Client: My target is the transcriptional regulator ClgR: MASLVREVIGEVLRGARTSQGRTLREVSDAARVSLGYLSEVERGRKEPSSELLNAICDALRVPLSEVLLDAGERMAREERAAHTATTIDASTKIVIPPVVSLAVA

The starting binder is a nanobody: EVQLVESGGGLVQPGGSLTLSCAASGFLSGFSVVAWYRQAPGKKRELVAGIAGSGSTNYMDSVKGRFTISRDNAKNSVYLQMNSLRAEDTAVYYCAAGFFDSSNMRYWGQGTLVTVSS

Predicted complex (target, then binder):
Amino acid sequence: MASLVREVIGEVLRGARTSQGRTLREVSDAARVSLGYLSEVERGRKEPSSELLNAICDALRVPLSEVLLDAGERMAREERAAHTATTIDASTKIVIPPVVSLAVA
Amino acid sequence: EVQLVESGGGLVQPGGSLTLSCAASGFLSGFSVVAWYRQAPGKKRELVAGIAGSGSTNYMDSVKGRFTISRDNAKNSVYLQMNSLRAEDTAVYYCAAGFFDSSNMRYWGQGTLVTVSS
């Protein structure tokens, strides 16, 4: 089953915050939302309005467009994987496997 | 907008040292993962070292102990100190930056050539 949009966006927002080394409190204070609300948004349990999403992105100093692009790329990878898994063998001969990793862990 | 400019590449003898610099112009506040990649002729581009806003660093195994990534937020710059250079380190080195993690870096410099040769 494909991830919900709010779940993917939540993952993207959490990744941005943690890569900046900032706490939920620091970002929630800057966005003027409660710590609990931001936590639920990051976990994909709340769907923020466009205005609240903008406020969170501003607090992170990440353009909303970059959040949406990254979310879109994540969803596209899932859709390709799911499509490959559900497509009967007719597509196997032309399916190019996803790159396992461009960056070696 | 973010623009990245690498410098410091050149010709060096095996065992020598170089420092690569990556200067960001435009927006990098709120940052990001910044990393050095390299690509040798006929080979795939590979992650060499990365540094996050948290200060966390990551290195490919073959450069651990020889290379050090650092950043200077006041100068909006990232550095790669390369010591004990070997012929296999010869490559074009690229600075890259992203808002999230190293799996999807959207901003790239033009590259600086490092040649390790006697």

Where is the site?

Consultant: It is mostly helical. Target Val12, Gly15, Ala16 and Thr18 through Gly21 join Val62, Pro63, Glu66, Val67, Leu69, Asp70, Arg74 and Arg77. Numbering is sequential along each chain, not an antibody scheme. All structures and binding effects here are predicted, not measured. Each candidate is built from and compared with the incumbent, the best design so far. Initially that is the starting nanobody, which has no reliable pose.

Client: What does S103Y do in the binder's CDR3?

Consultant: It ranks about level. Tyr103 makes no consistent target contact, so the added ring seems to have nothing to work with. Ser103 stays.

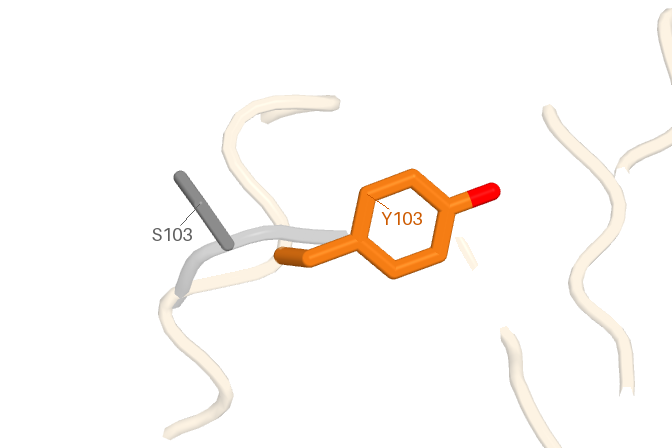
S103Y, with the old side chain gray and the new one orange; target residues, blue in other close-ups, are too distant to draw. Only one of the repeated predictions is pictured each time, with dashes for its possible hydrogen bonds; the text counts only contacts that most of the models share.

Client: And F100H+R106H, both in CDR3?

Consultant: That pair underperforms in silico. Histidines replace a hydrophobic ring and a positive charge, but neither version settles convincingly on the target, so contacts cannot explain the drop.

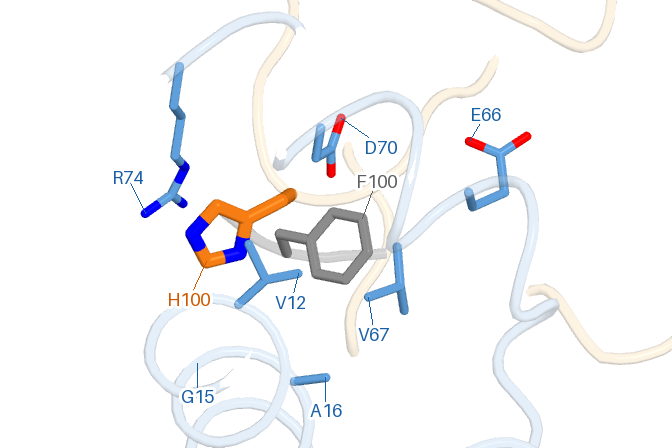
F100H, with target residues including Val12, Ala16, Val67 and Asp70.

Client: How about G53S+F100Q?

Consultant: It ranks lower. CDR2 gains a small hydroxyl side chain while CDR3 trades a ring for a polar amide. The pose remains uncertain, and neither mutation can be blamed alone.

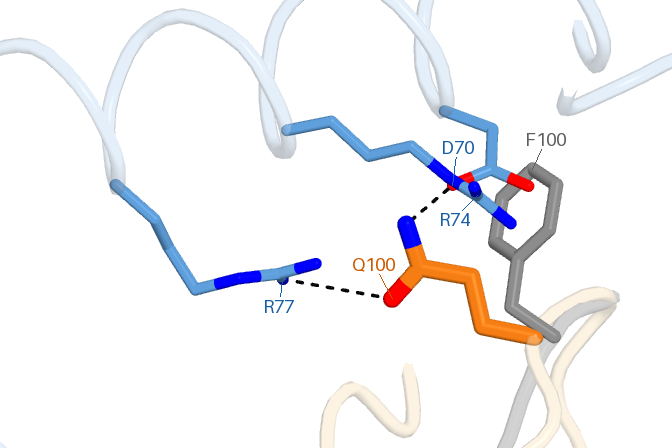
F100Q, with the old binder laid onto the new pose, and target Asp70, Arg74 and Arg77.

Client: What comes of V33H+N104Y?

Consultant: Predicted binding is essentially unchanged. His33 in CDR1 finds no regular partner. Tyr104 in CDR3 rests against target Glu73, without evident benefit, and the starting design remains the incumbent.

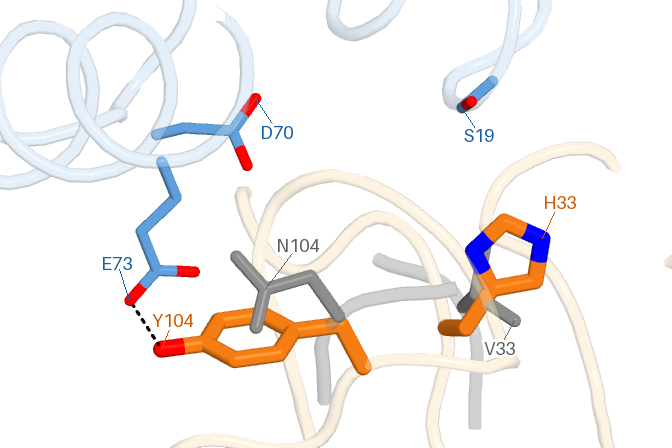
V33H+N104Y, with target Ser19, Asp70 and Glu73.

Client: What about S32N+F99Y?

Consultant: This candidate outperforms the start in silico and becomes the incumbent. There is now a defined pose, with Tyr99 in CDR3 lying against target Val62, Pro63 and Glu66. Tyrosine keeps the ring and adds a hydroxyl, which may suit a surface where nonpolar residues meet an acid. Asn32 in CDR1 has no persistent contact here, but the mutations arrive together, so I cannot divide the credit.

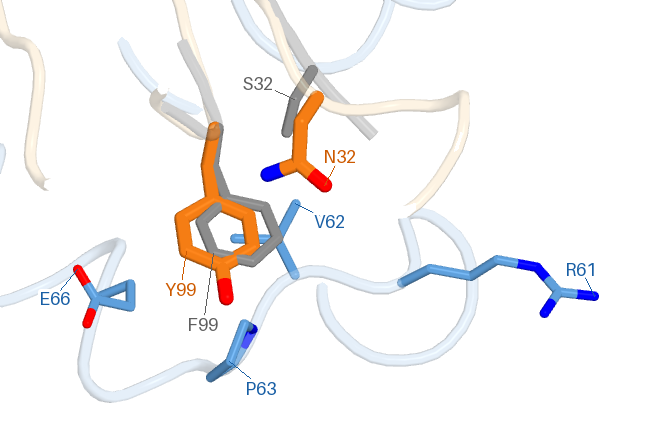
S32N+F99Y, with target Arg61, Val62, Pro63 and Glu66.

Client: From there, what does R106Y do?

Consultant: The modelled interaction gets much weaker. Binder Arg106 forms salt bridges with target Glu66 and Glu73 and leans on Leu69. With tyrosine there, the pose is no longer dependable. The likely reason is that a neutral ring cannot replace a long, positive side chain on this acidic stretch.

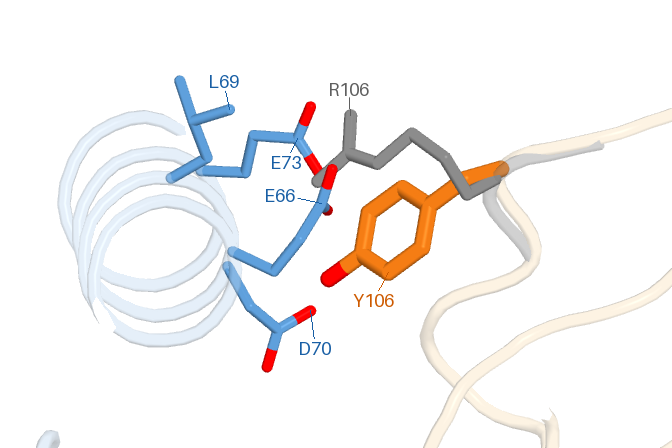
R106Y laid onto the earlier pose, with target Glu66, Leu69, Asp70 and Glu73.

Client: And F31H+S54N+Y99V, across all three CDRs?

Consultant: It ranks far lower. In the incumbent, Phe31 touches target Gln20 and Arg61, Ser54 hydrogen-bonds backbone to backbone with target Ser19, and Tyr99 covers the patch around target Val62. The variant cannot be placed reliably. Valine may be too short to stand in for tyrosine, though the other mutations could contribute.

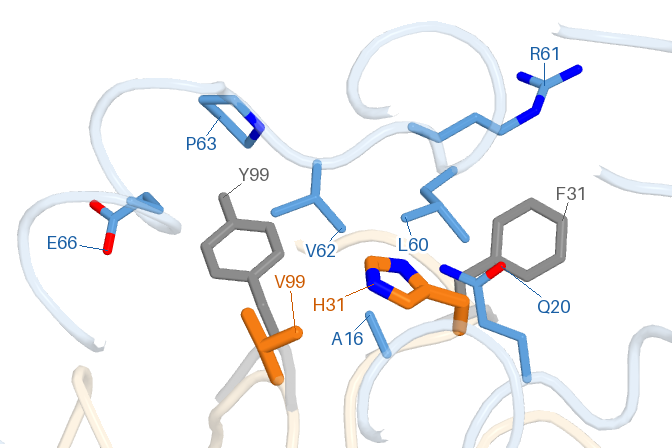
F31H and Y99V laid onto the earlier pose, with target residues including Gln20, Arg61, Val62 and Glu66.

Client: How does N104L fare?

Consultant: It roughly ties, so Asn104 stays. Asparagine hydrogen-bonds to target Asp70 and Glu73, whereas leucine only rests against Asp70. The pose shifts, and salt bridges from binder Asp101 to target Arg74 and binder Arg106 to target Glu73 disappear. The contacts don't explain why this costs so little, but those links appear dispensable here.

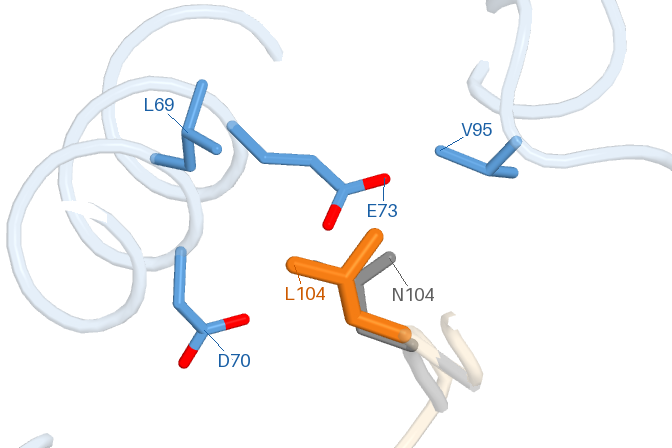
N104L, with the old binder laid onto the new pose, and target residues including Leu69, Asp70 and Glu73.

Client: What happens with F100E?

Consultant: It is predicted to impair binding severely. Binder Phe100 nestles among target Val12, Ala16, Val62, Glu66, Val67 and Asp70, while its backbone hydrogen-bonds to Ser19. That is a hydrophobic patch edged with acids. Glutamate would plausibly both lose the packing and be repelled, and the variant has no convincing pose.

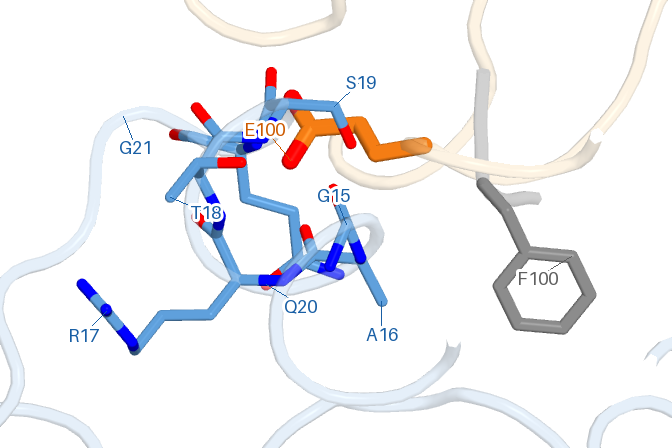
F100E laid onto the earlier pose, with target Gly15 through Gly21.

Client: And F31L, in CDR1?

Consultant: The ranking hardly moves, and Phe31 is kept. Leucine gives up the ring's contacts with target Gln20 and Arg61. As the pose shifts, binder Asn104 stops pressing on target Asp70, and binder Arg106 loses its bridge to Glu73. The ring at 31 therefore seems to contribute little.

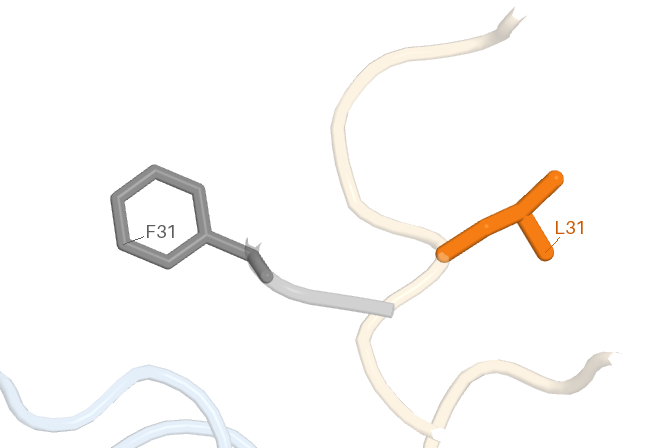
F31L, with the old binder laid onto the new pose and no target residue near enough to draw.

Client: What about G53I+F100L+S103D?

Consultant: Together they are expected to reduce affinity, and the pose becomes uncertain. Binder Gly53 shares a backbone hydrogen bond with target Ser19, which bulky isoleucine might disturb. Leucine may cover the hydrophobic patch less fully than Phe100, and Asp103 adds charge where serine has no stable contact. These effects can't be separated.

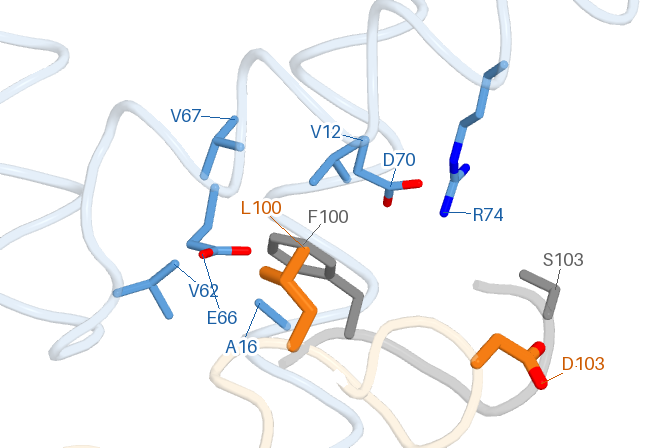
F100L and S103D, with target residues including Val12, Val62, Val67 and Arg74.

Client: How does S103R compare?

Consultant: It performs about the same in silico and isn't carried forward. Unlike the unengaged serine, Arg103 comes near target Arg74. Like charges should repel, but perhaps a flexible side chain can avoid much of the penalty.

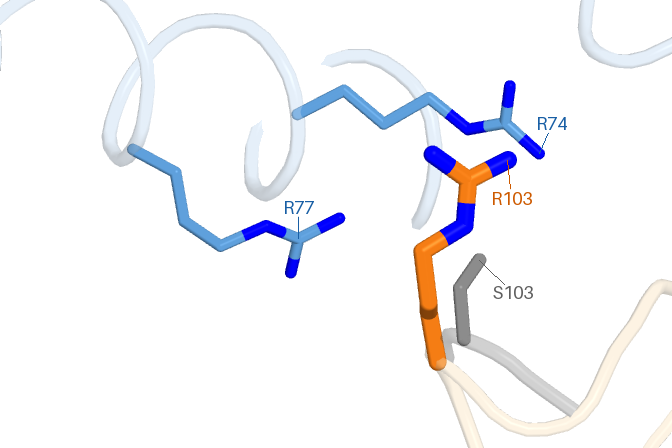
S103R, with target Arg74 and Arg77.

Client: And N104V+R106V+Y107W, all in CDR3?

Consultant: That candidate underperforms heavily in silico and lacks a trustworthy pose. Valine side chains can reproduce neither Asn104's hydrogen bonds to target Asp70 and Glu73 nor Arg106's salt bridges. Binder Tyr107 only grazes target Glu66. Since N104L is tolerated and R106Y is not, losing arginine is the leading suspect, though it isn't isolated here.

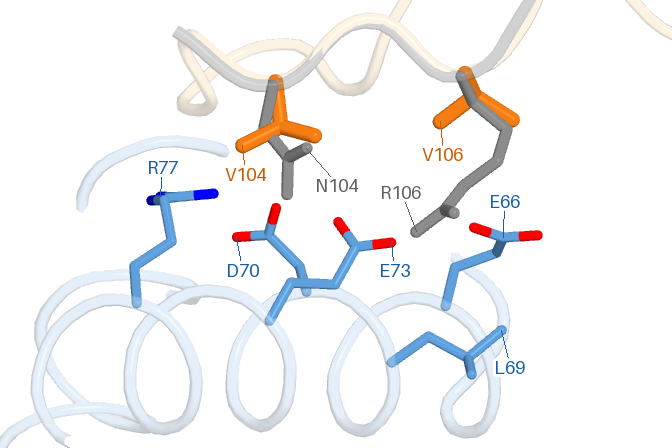
N104V and R106V laid onto the earlier pose, with target residues including Glu66, Asp70 and Glu73.

Client: What does F100W give?

Consultant: A weaker modelled interaction. Phe100's fit against the target's valines and Ala16 gives way to an uncertain placement. Tryptophan is also aromatic, so size and shape probably matter: its double ring may be too large for this spot.

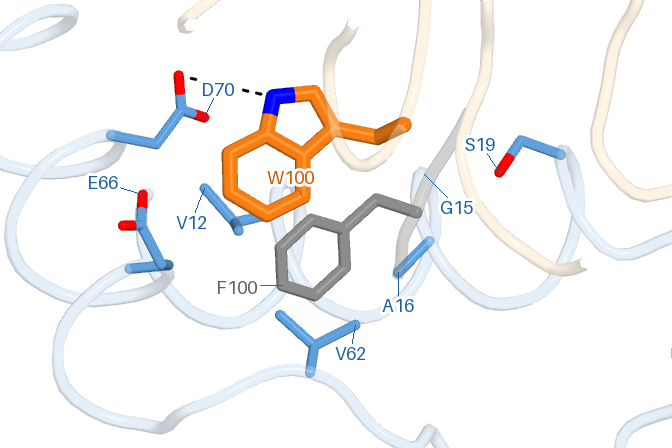
F100W, with target residues including Val12, Ala16, Val62 and Asp70.

Client: How about A52L+S102F+N104S?

Consultant: It is predicted to improve binding and becomes the incumbent. Leu52 in CDR2 touches target Ser19, as alanine does, perhaps with more surface. Phe102, like the serine it replaces, has no lasting contact. Ser104 keeps a hydrogen bond to target Asp70 but not Glu73, and in the shifted pose binder Arg106 also lets go of Glu73. The contacts don't clearly explain the gain, and no single mutation can claim it.

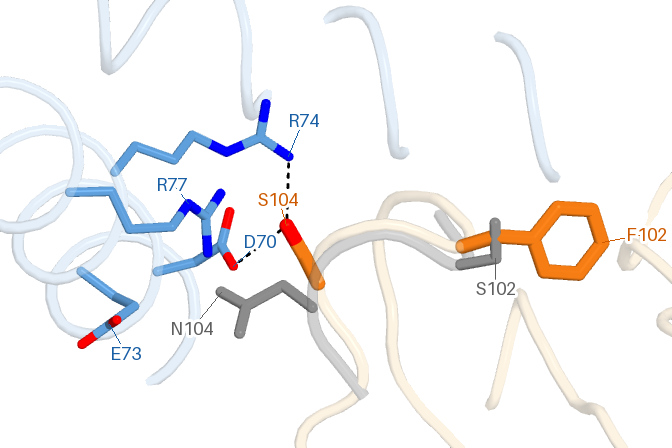
S102F and N104S, with target Asp70, Glu73, Arg74 and Arg77.

Client: And G53A on that background?

Consultant: It ranks higher and is carried forward. Binder Ala53 makes the same backbone hydrogen bond with target Ser19 as glycine. With no new contact, my inference is that the methyl group restricts CDR2 to a useful shape. Serine and isoleucine would restrict it too, but their candidates also lose Phe100, so they are not clean comparisons.

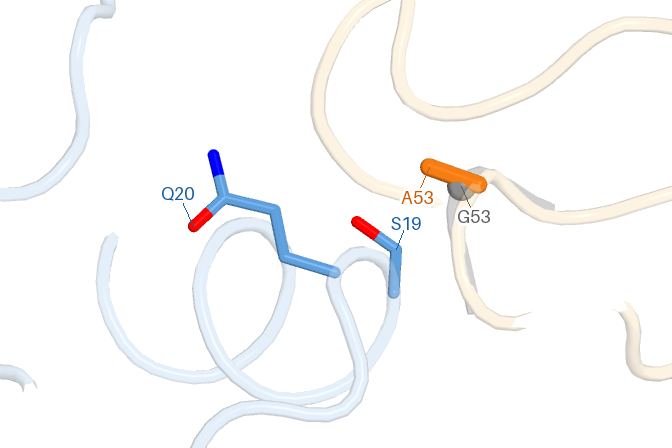
G53A, with target Ser19 and Gln20.

Client: What about L52N+Y99N?

Consultant: This pair is expected to reduce affinity sharply. Asn52 still touches target Ser19. Asn99 keeps contact with target Val62 and gains a backbone hydrogen bond to Ser19, but no longer reaches Glu66. Elsewhere, binder Ser54 loses its backbone bond to Ser19, and binder Arg106 stops lying against Glu66. The larger leucine and tyrosine may help position their neighbours, though either mutation could be responsible.

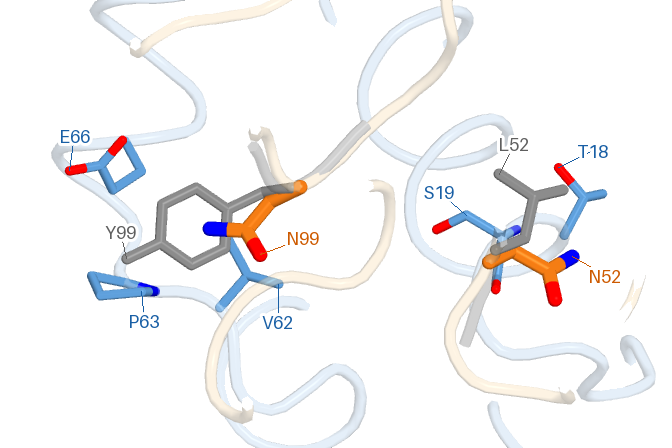
L52N+Y99N, with target Thr18, Ser19, Val62, Pro63 and Glu66.

Client: Which design is best overall?

Consultant: The one carrying S32N+A52L+G53A+F99Y+S102F+N104S, which ranks far higher than the start and has a confidently predicted interface: EVQLVESGGGLVQPGGSLTLSCAASGFLSGFNVVAWYRQAPGKKRELVAGILASGSTNYMDSVKGRFTISRDNAKNSVYLQMNSLRAEDTAVYYCAAGYFDFSSMRYWGQGTLVTVSS

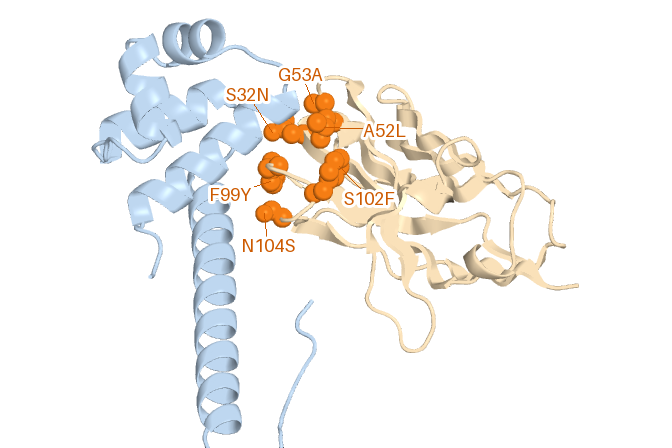
The whole final complex, with the target pale blue, the binder pale orange and side chains that differ from the start as orange spheres.

Client: So what does this target want from a binder?

Consultant: The predictions favor a CDR3 that covers a hydrophobic patch and complements the charges around it. Binder Phe100 sits among target Val12, Ala16, Val62 and Val67, with Tyr99 alongside on target Val62 and Glu66. Positive Arg106 pairs with target Glu66. Binder Asp101 bridges to target Arg74 and binder Ser104 hydrogen-bonds to target Asp70, though those links look less essential.

In CDR2, they favor Leu52 against target Ser19 and a small alanine at 53, with the backbones of Ala53 and Ser54 bonding to that same serine. Binder Asn32 offers a polar amide and, in the final pose, hydrogen-bonds to target Gln20.

They argue against replacing Phe100, especially with an acid but even with tryptophan, and against removing Arg106's charge. Shrinking Tyr99 also looks risky, although that evidence comes from combined mutations. Binder positions 31, 103 and 104 are more forgiving, with single substitutions leaving predicted binding about where it is.